# A helical minibinder against peptide deformylase

The target is peptide deformylase from Chloroflexus aurantiacus, an enzyme that removes the formyl group from new proteins.

Target sequence: MAIRRILRIDDAEDRKILKMQCRPVKLPDRNLKQLVADMFETMRAAHGVGLAAPQIGIPIQLCIIEIPAEYEERADGSVVEVAPAEPYVLINPRIVKMSGEEVMRDEGCLSLPGWYGMVPRQTWVTVEFQDLNGKHHRLRRAGDLLGWAIQHEVDHLNGILFTERIRDLSTLRDITKERDAQPVDQAP

Starting binder: SEALKRVLRAFFRLKRRSEELGMNYDEAEKLLVEELPEMPEDERRAFEFYGIQYLNQIHLREERRKKR

Predicted complex (target, then binder):
Amino acid sequence: MAIRRILRIDDAEDRKILKMQCRPVKLPDRNLKQLVADMFETMRAAHGVGLAAPQIGIPIQLCIIEIPAEYEERADGSVVEVAPAEPYVLINPRIVKMSGEEVMRDEGCLSLPGWYGMVPRQTWVTVEFQDLNGKHHRLRRAGDLLGWAIQHEVDHLNGILFTERIRDLSTLRDITKERDAQPVDQAP
Amino acid sequence: SEALKRVLRAFFRLKRRSEELGMNYDEAEKLLVEELPEMPEDERRAFEFYGIQYLNQIHLREERRKKR
Repeated sequence: MAIRRILRIDDAEDRKILKMQCRPVKLPDRNLKQLVADMFETMRAAHGVGLAAPQIGIPIQLCIIEIPAEYEERADGSVVEVAPAEPYVLINPRIVKMSGEEVMRDEGCLSLPGWYGMVPRQTWVTVEFQDLNGKHHRLRRAGDLLGWAIQHEVDHLNGILFTERIRDLSTLRDITKERDAQPVDQAP
Repeated sequence: SEALKRVLRAFFRLKRRSEELGMNYDEAEKLLVEELPEMPEDERRAFEFYGIQYLNQIHLREERRKKR
């Protein structure tokens, strides 16, 4: 497994790749297992929820999502894992149904570290996709973090960046910098 | 790992403070932004991740109250 370079939205050459319409994956593909392993290692090292293949320079219809493990704090101050992380591999995904109801999500992207903005997302989606063996799956009415992540990652596969979906650009800000001196004014 | 435990304890302190004071989204975001530079550099991305997930939970609760 290897950590891959994550392409940057604010780099002109990287952006060309990030804006591509990704091509379908032909399955089976014996090299894809290693690529997926590299993607999970890369995403975890960057502390992400999702990663799309174009973000590592490979414009194919492949993304991953990992819903983080759940933790609880005990009365003695210790922290315990109460639910495991849930990894997903989505190959050739298609959103086939949407709630029709939107909620605003404060989204970031590993391709623009530290920046967050309020993005309208469907409250749930139904997605069809293939796994590494080419088997077809249907995830019905995925909501909450999973539903949000699916919409975000599928956008990447269509060359759509989260910053393009922000309705109120004043919500786009860098939470890692002192904020009183830098108004956010960009259209990635 | 010990780094993850430190991050989670810091996050739970932030969450407890926010919940005890009934912070709204803007108040909790301000707390997160103030606490980020206090984290060791190699722990900031992890702390940021948990903080943002929490902010989204606050926002979702606020949106649900408006629809009731």

Structures and outcomes alike come from computation, not from an assay.

The binder has 68 residues in three helices. Helix 1 lays L8 and F12 against target strand residues Y71 and V79, while R16 pairs with target E73. Helix 2 reaches target D106, R173 and I175. Helix 3 runs from target H47 past Y116 and M104 to E101. This design begins as the current lead and remains so until a variant surpasses it.

## Trial 1: L32Y, F49Y, K67R

For the L32Y, F49Y, K67R variant, predicted binding strength shrinks sharply. Y49 still rests on target V49 and P68, but Y32 finds no steady partner and R67 loses the salt bridge to target E101. Binder E48 also leaves target Y116, so the damage may be distributed.

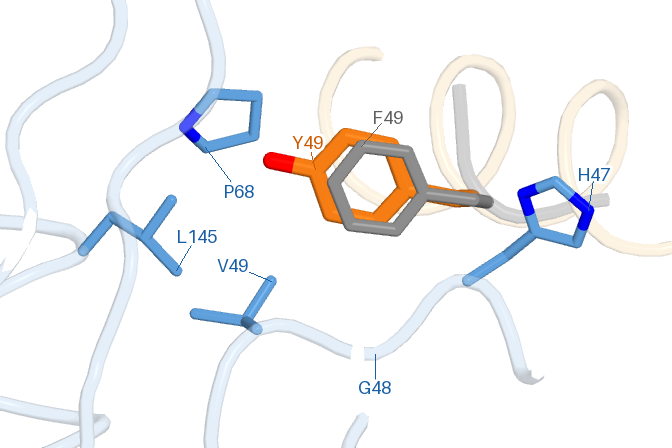
F49Y near target V49 and P68, with the old side chain gray, the new one orange and target residues blue. Here and below, any dashes link polar atoms that lie close in one sampled model; the text counts only contacts that most of the models share.

## Trial 2: F12Y, E29F, N56L

Introduced into this binder, F12Y, E29F and N56L are a major predicted setback. The variant cannot be placed reliably. Chemically, F29 cannot inherit the salt bridge to target R173, nor L56 the side-chain hydrogen bond to the target D106 backbone.

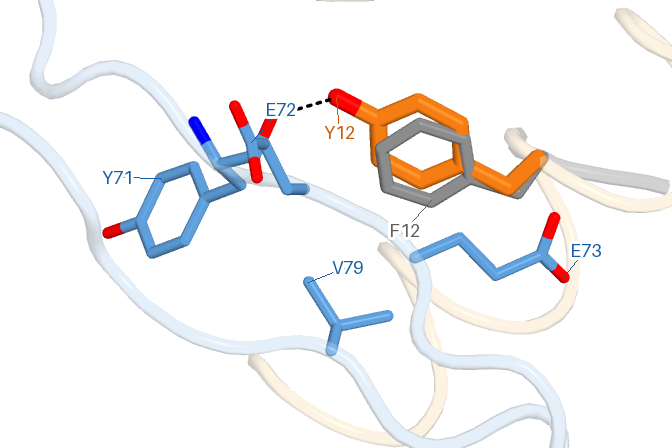
F12Y beside target Y71, E72, E73 and V79.

## Trial 3: N56E, H59W, R64K

According to the structural model, N56E, H59W and R64K greatly decrease binding. Placement is again uncertain. E56 would put a negative charge near target D106, and W59 would add bulk where histidine bonds to the target M104 backbone.

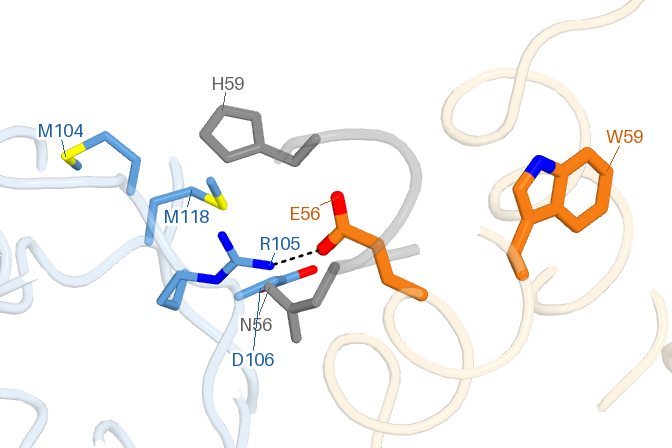
N56E and H59W with target M104, R105, D106 and M118.

## Trial 4: R9K, R64F, K67E

The predicted outcome for R9K, R64F and K67E, against the current lead, is a large loss. Positions 9 and 64 make little contact before or after. Charge reversal at 67 removes the salt bridge to target E101, a plausible cost, and binder E48 disengages from target Y116.

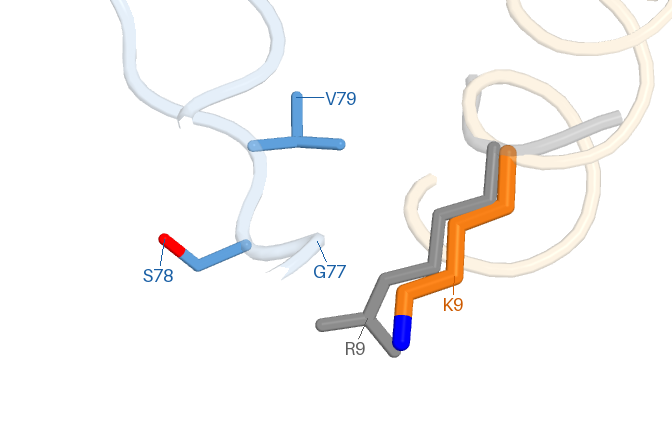
R9K near target G77, S78 and V79.

## Trial 5: L8S, N56R, L60I

What L8S, N56R and L60I do to predicted binding is weaken it severely. No dependable arrangement emerges. Serine offers little to target Y71 and V79, where leucine packs, and arginine may be too long to reproduce asparagine's bond to target D106.

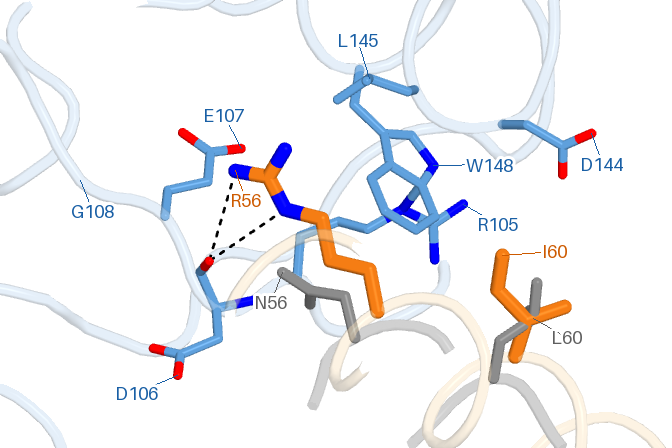
N56R and L60I with target R105, D106, D144 and L145.

## Trial 6: F49I, L55N, H59I

With F49I, L55N and H59I, computed binding strength falls steeply. I49 trades target V49 and P68 for H47, N55 loses a faint contact, and I59 only grazes target M104 and M118. Binder Y25 and E29 also release target R173, which suggests the disturbance spreads to helix 2.

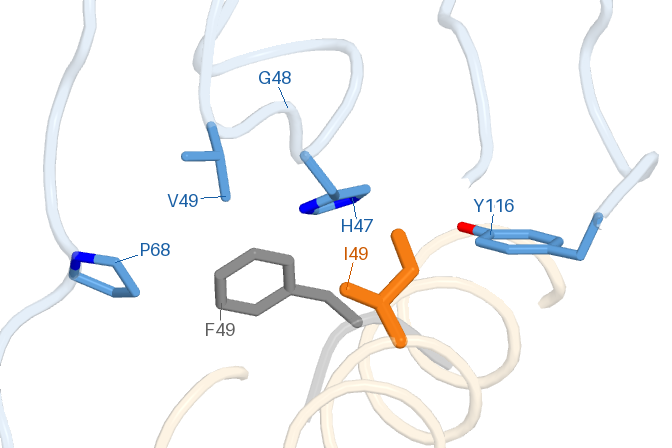
F49I among target H47, V49 and P68.

## Trial 7: R16M, Y25M, F49V

Together, R16M, Y25M and F49V are a heavy setback for predicted binding. M16 forfeits the salt bridge to target E73. M25 packs on target D106 and M118 but lacks tyrosine's hydrogen-bonding hydroxyl. Binder V49, like isoleucine, settles on target H47, suggesting that small branched side chains cannot span the phenylalanine's site.

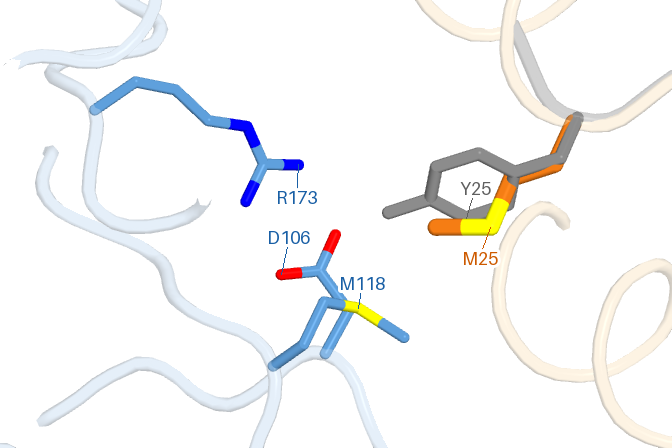
Y25M with target D106, M118 and R173.

## Trial 8: F12I, R16H, E29F

In the model, F12I, R16H and E29F reduce binding markedly. I12 loses target Y71, and the salt bridges to target E73 and R173 both disappear. F29 does pack against target R173 and I175, apparently without making up the difference.

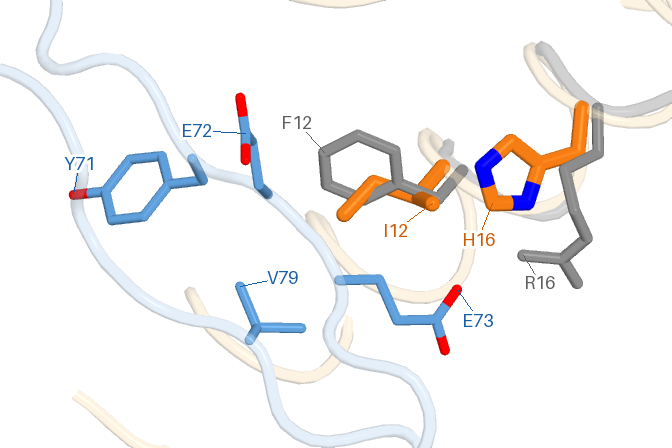
F12I and R16H facing target Y71, E72, E73 and V79.

## Trial 9: L8F, L36V, K67R

Relative to the current lead, the computed outcome for L8F, L36V and K67R is a loss. F8 keeps leucine's partners, but the shorter V36 misses target I175. R67 again fails to hold target E101 despite retaining the charge, and binder E48 slips off target Y116.

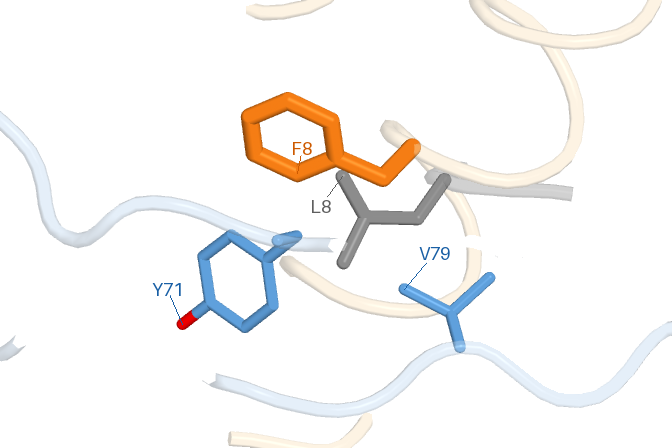
L8F against target Y71 and V79.

## Trial 10: L8V, F12H, L36S

The expected effect of L8V, F12H and L36S is much weaker binding. V8 preserves its contacts, whereas the more polar H12 retains only target E72. S36 leaves target I175, and binder E48 loses both target Y116 and I175. Nonpolar packing thus thins in separate regions.

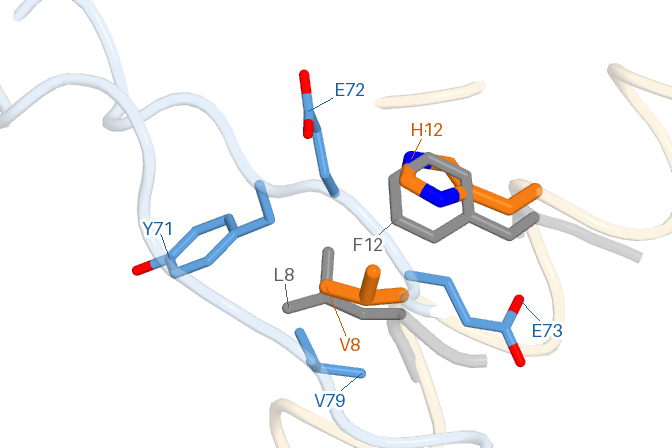
F12H and L8V with target Y71, E72, E73 and V79.

## Trial 11: R16W, R45E, F49M

For the R16W, R45E, F49M variant, modelled binding strength drops a long way. Its position is too uncertain for contacts to explain the result, although tryptophan cannot supply arginine's charge to target E73.

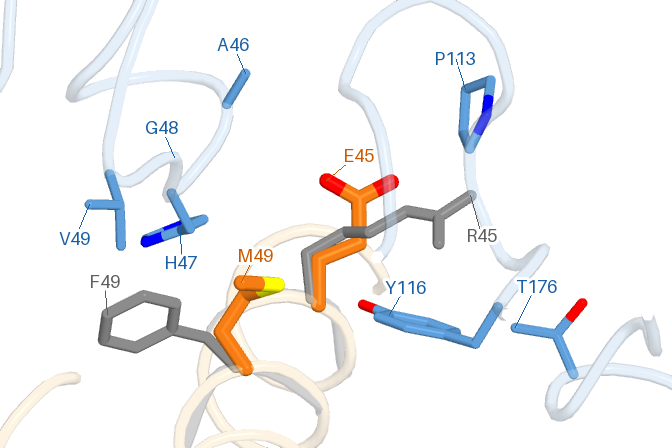
F49M and R45E near target H47, V49 and P113, with the variant laid onto the earlier design's pose.

## Trial 12: L4I, L36M, R64T

In this binder, L4I, L36M and R64T are a predicted setback. None of the new side chains holds a steady contact, and M36 gives up target I175. Elsewhere, binder E48 leaves target Y116 and binder E29 nears the like charge of target D106, so indirect effects may matter.

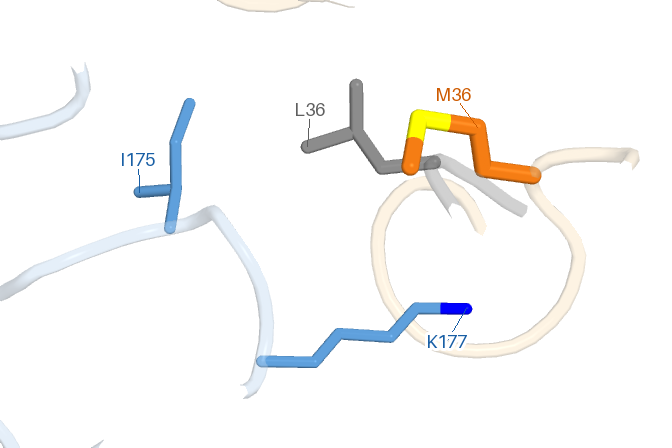
L36M near target I175 and K177.

## Trial 13: F12I, L55M, E63D

According to the prediction, F12I, L55M and E63D decrease binding substantially. Positions 55 and 63 remain marginal contacts, while I12 loses target Y71 and E72. The missing aromatic ring is the likeliest cause, though it is not tested alone.

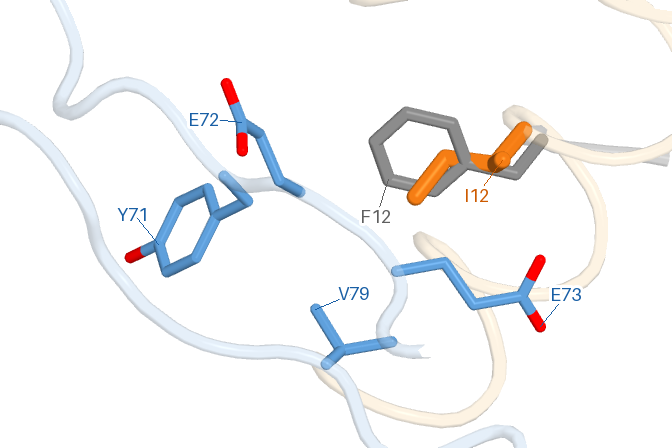
F12I beside target Y71, E72, E73 and V79.

## Trial 14: L4F, E29D, E48R

Against the current lead, L4F, E29D and E48R yield a large predicted loss. F4 gains packing on target Y71, and D29 pairs with target R173 and R179. However, R48 abandons target Y116, and binder V33 and L36 leave target I175. The lost packing may outweigh these additions.

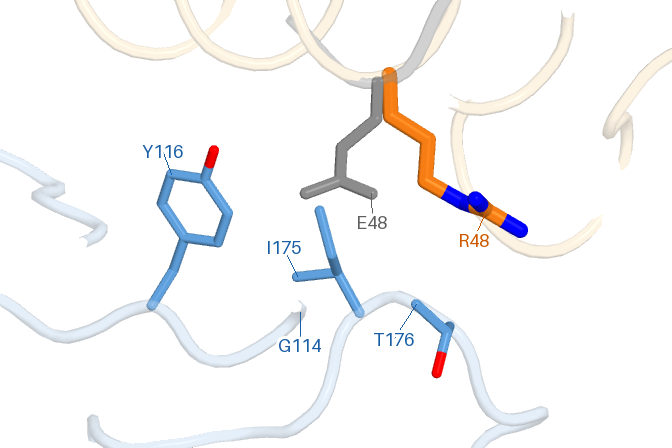
E48R with target Y116, I175 and T176.

## Trial 15: L4Y, R16S, H59F

What L4Y, R16S and H59F do to computed binding is weaken it greatly. Y4 packs on target Y71, but S16 loses target E73 and F59 loses target M104 and M118. The whole binder shifts, making blame hard to assign.

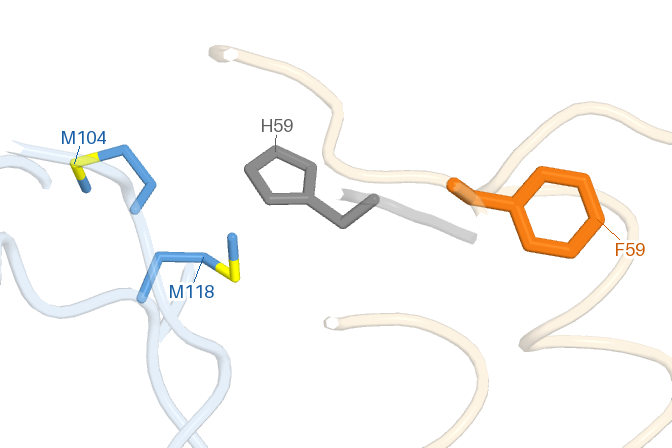
H59F near target M104 and M118.

## Trial 16: R45G, I52M, E63Q

For the R45G, I52M, E63Q variant, predicted binding strength grows. The flexible M52 keeps target Y116 and I175 and extends to D106. Q63, unlike glutamate, can donate a side-chain hydrogen bond, and it engages the target M104 backbone as binder H59 lets go. These gains plausibly offset G45's lost packing on target H47 and P113, and K67's move from target E101 to the E102 backbone. All three replacements carry forward in the current lead.

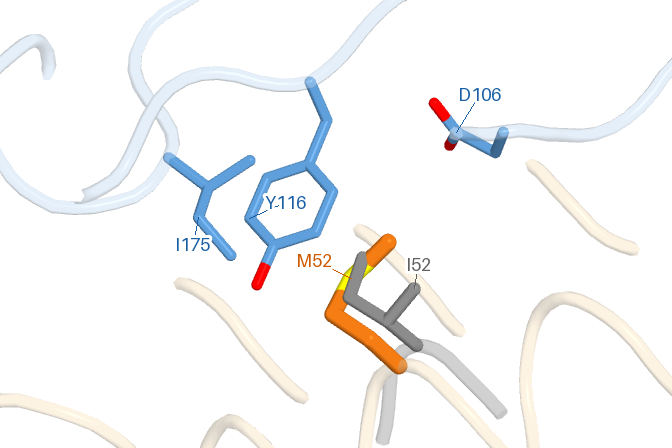
I52M with target D106, Y116 and I175.

## Trial 17: E48I, Q53L, H59L

Introduced into the current lead, E48I, Q53L and H59L are a predicted improvement. I48 gives up the hydrogen bond to target Y116 but packs on both Y116 and I175, suggesting that nonpolar contact matters more there. L53 turns a glancing contact with target L145 into packing. L59 rests on target R105 and M118, and binder K67 regains target E101. The credit cannot be divided, and all three replacements are kept.

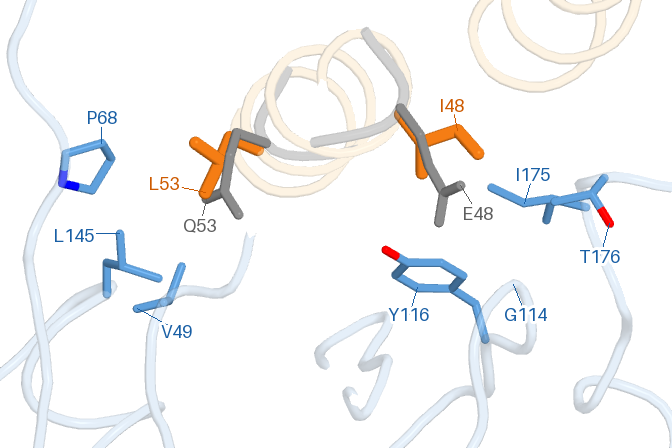
E48I and Q53L with target V49, Y116, L145 and I175.

## The resulting design

The best design combines R45G, E48I, M52 in place of I52, Q53L, H59L and E63Q, all on helix 3. Its interface is confidently modelled, and it is predicted to bind far better than the start.

Final binder: SEALKRVLRAFFRLKRRSEELGMNYDEAEKLLVEELPEMPEDERGAFIFYGMLYLNQILLREQRRKKR

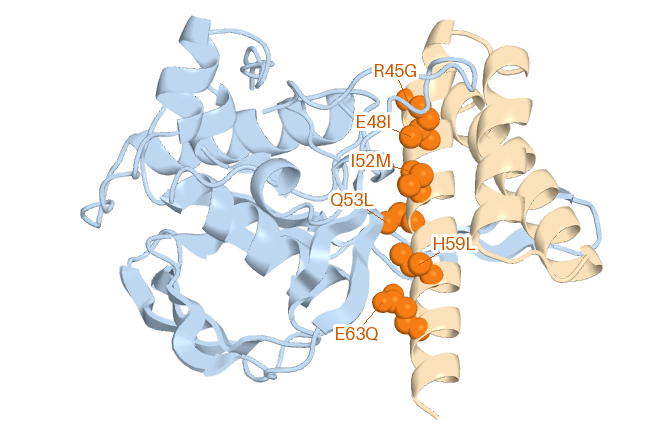
The final complex, with the target pale blue, the binder pale orange and side chains that differ from the start as orange spheres.

## What the target asks of a binder

The predictions favor a nonpolar face on helix 3: I48 and M52 on target Y116 and I175, F49 on target V49 and P68, L53 on target L145, and L59 on target R105 and M118. Alongside it, they favor the amides N56 and Q63 bonding to the target backbone at D106 and M104. On the other helices, L8 and aromatic F12 cover target Y71 and V79, and Y25 bonds to target D106. Binder R16, E29, R64 and K67 complement the charges of target E73, R173, D144 and E101, respectively.

Because replacements come in groups, the warnings are inferences. The predictions discourage exchanging F12, F49 or N56, removing the charge at 16 or 29, placing arginine at 48, and putting a large aromatic ring at 59. Added aromatic packing at position 4 does not rescue either variant that carries it.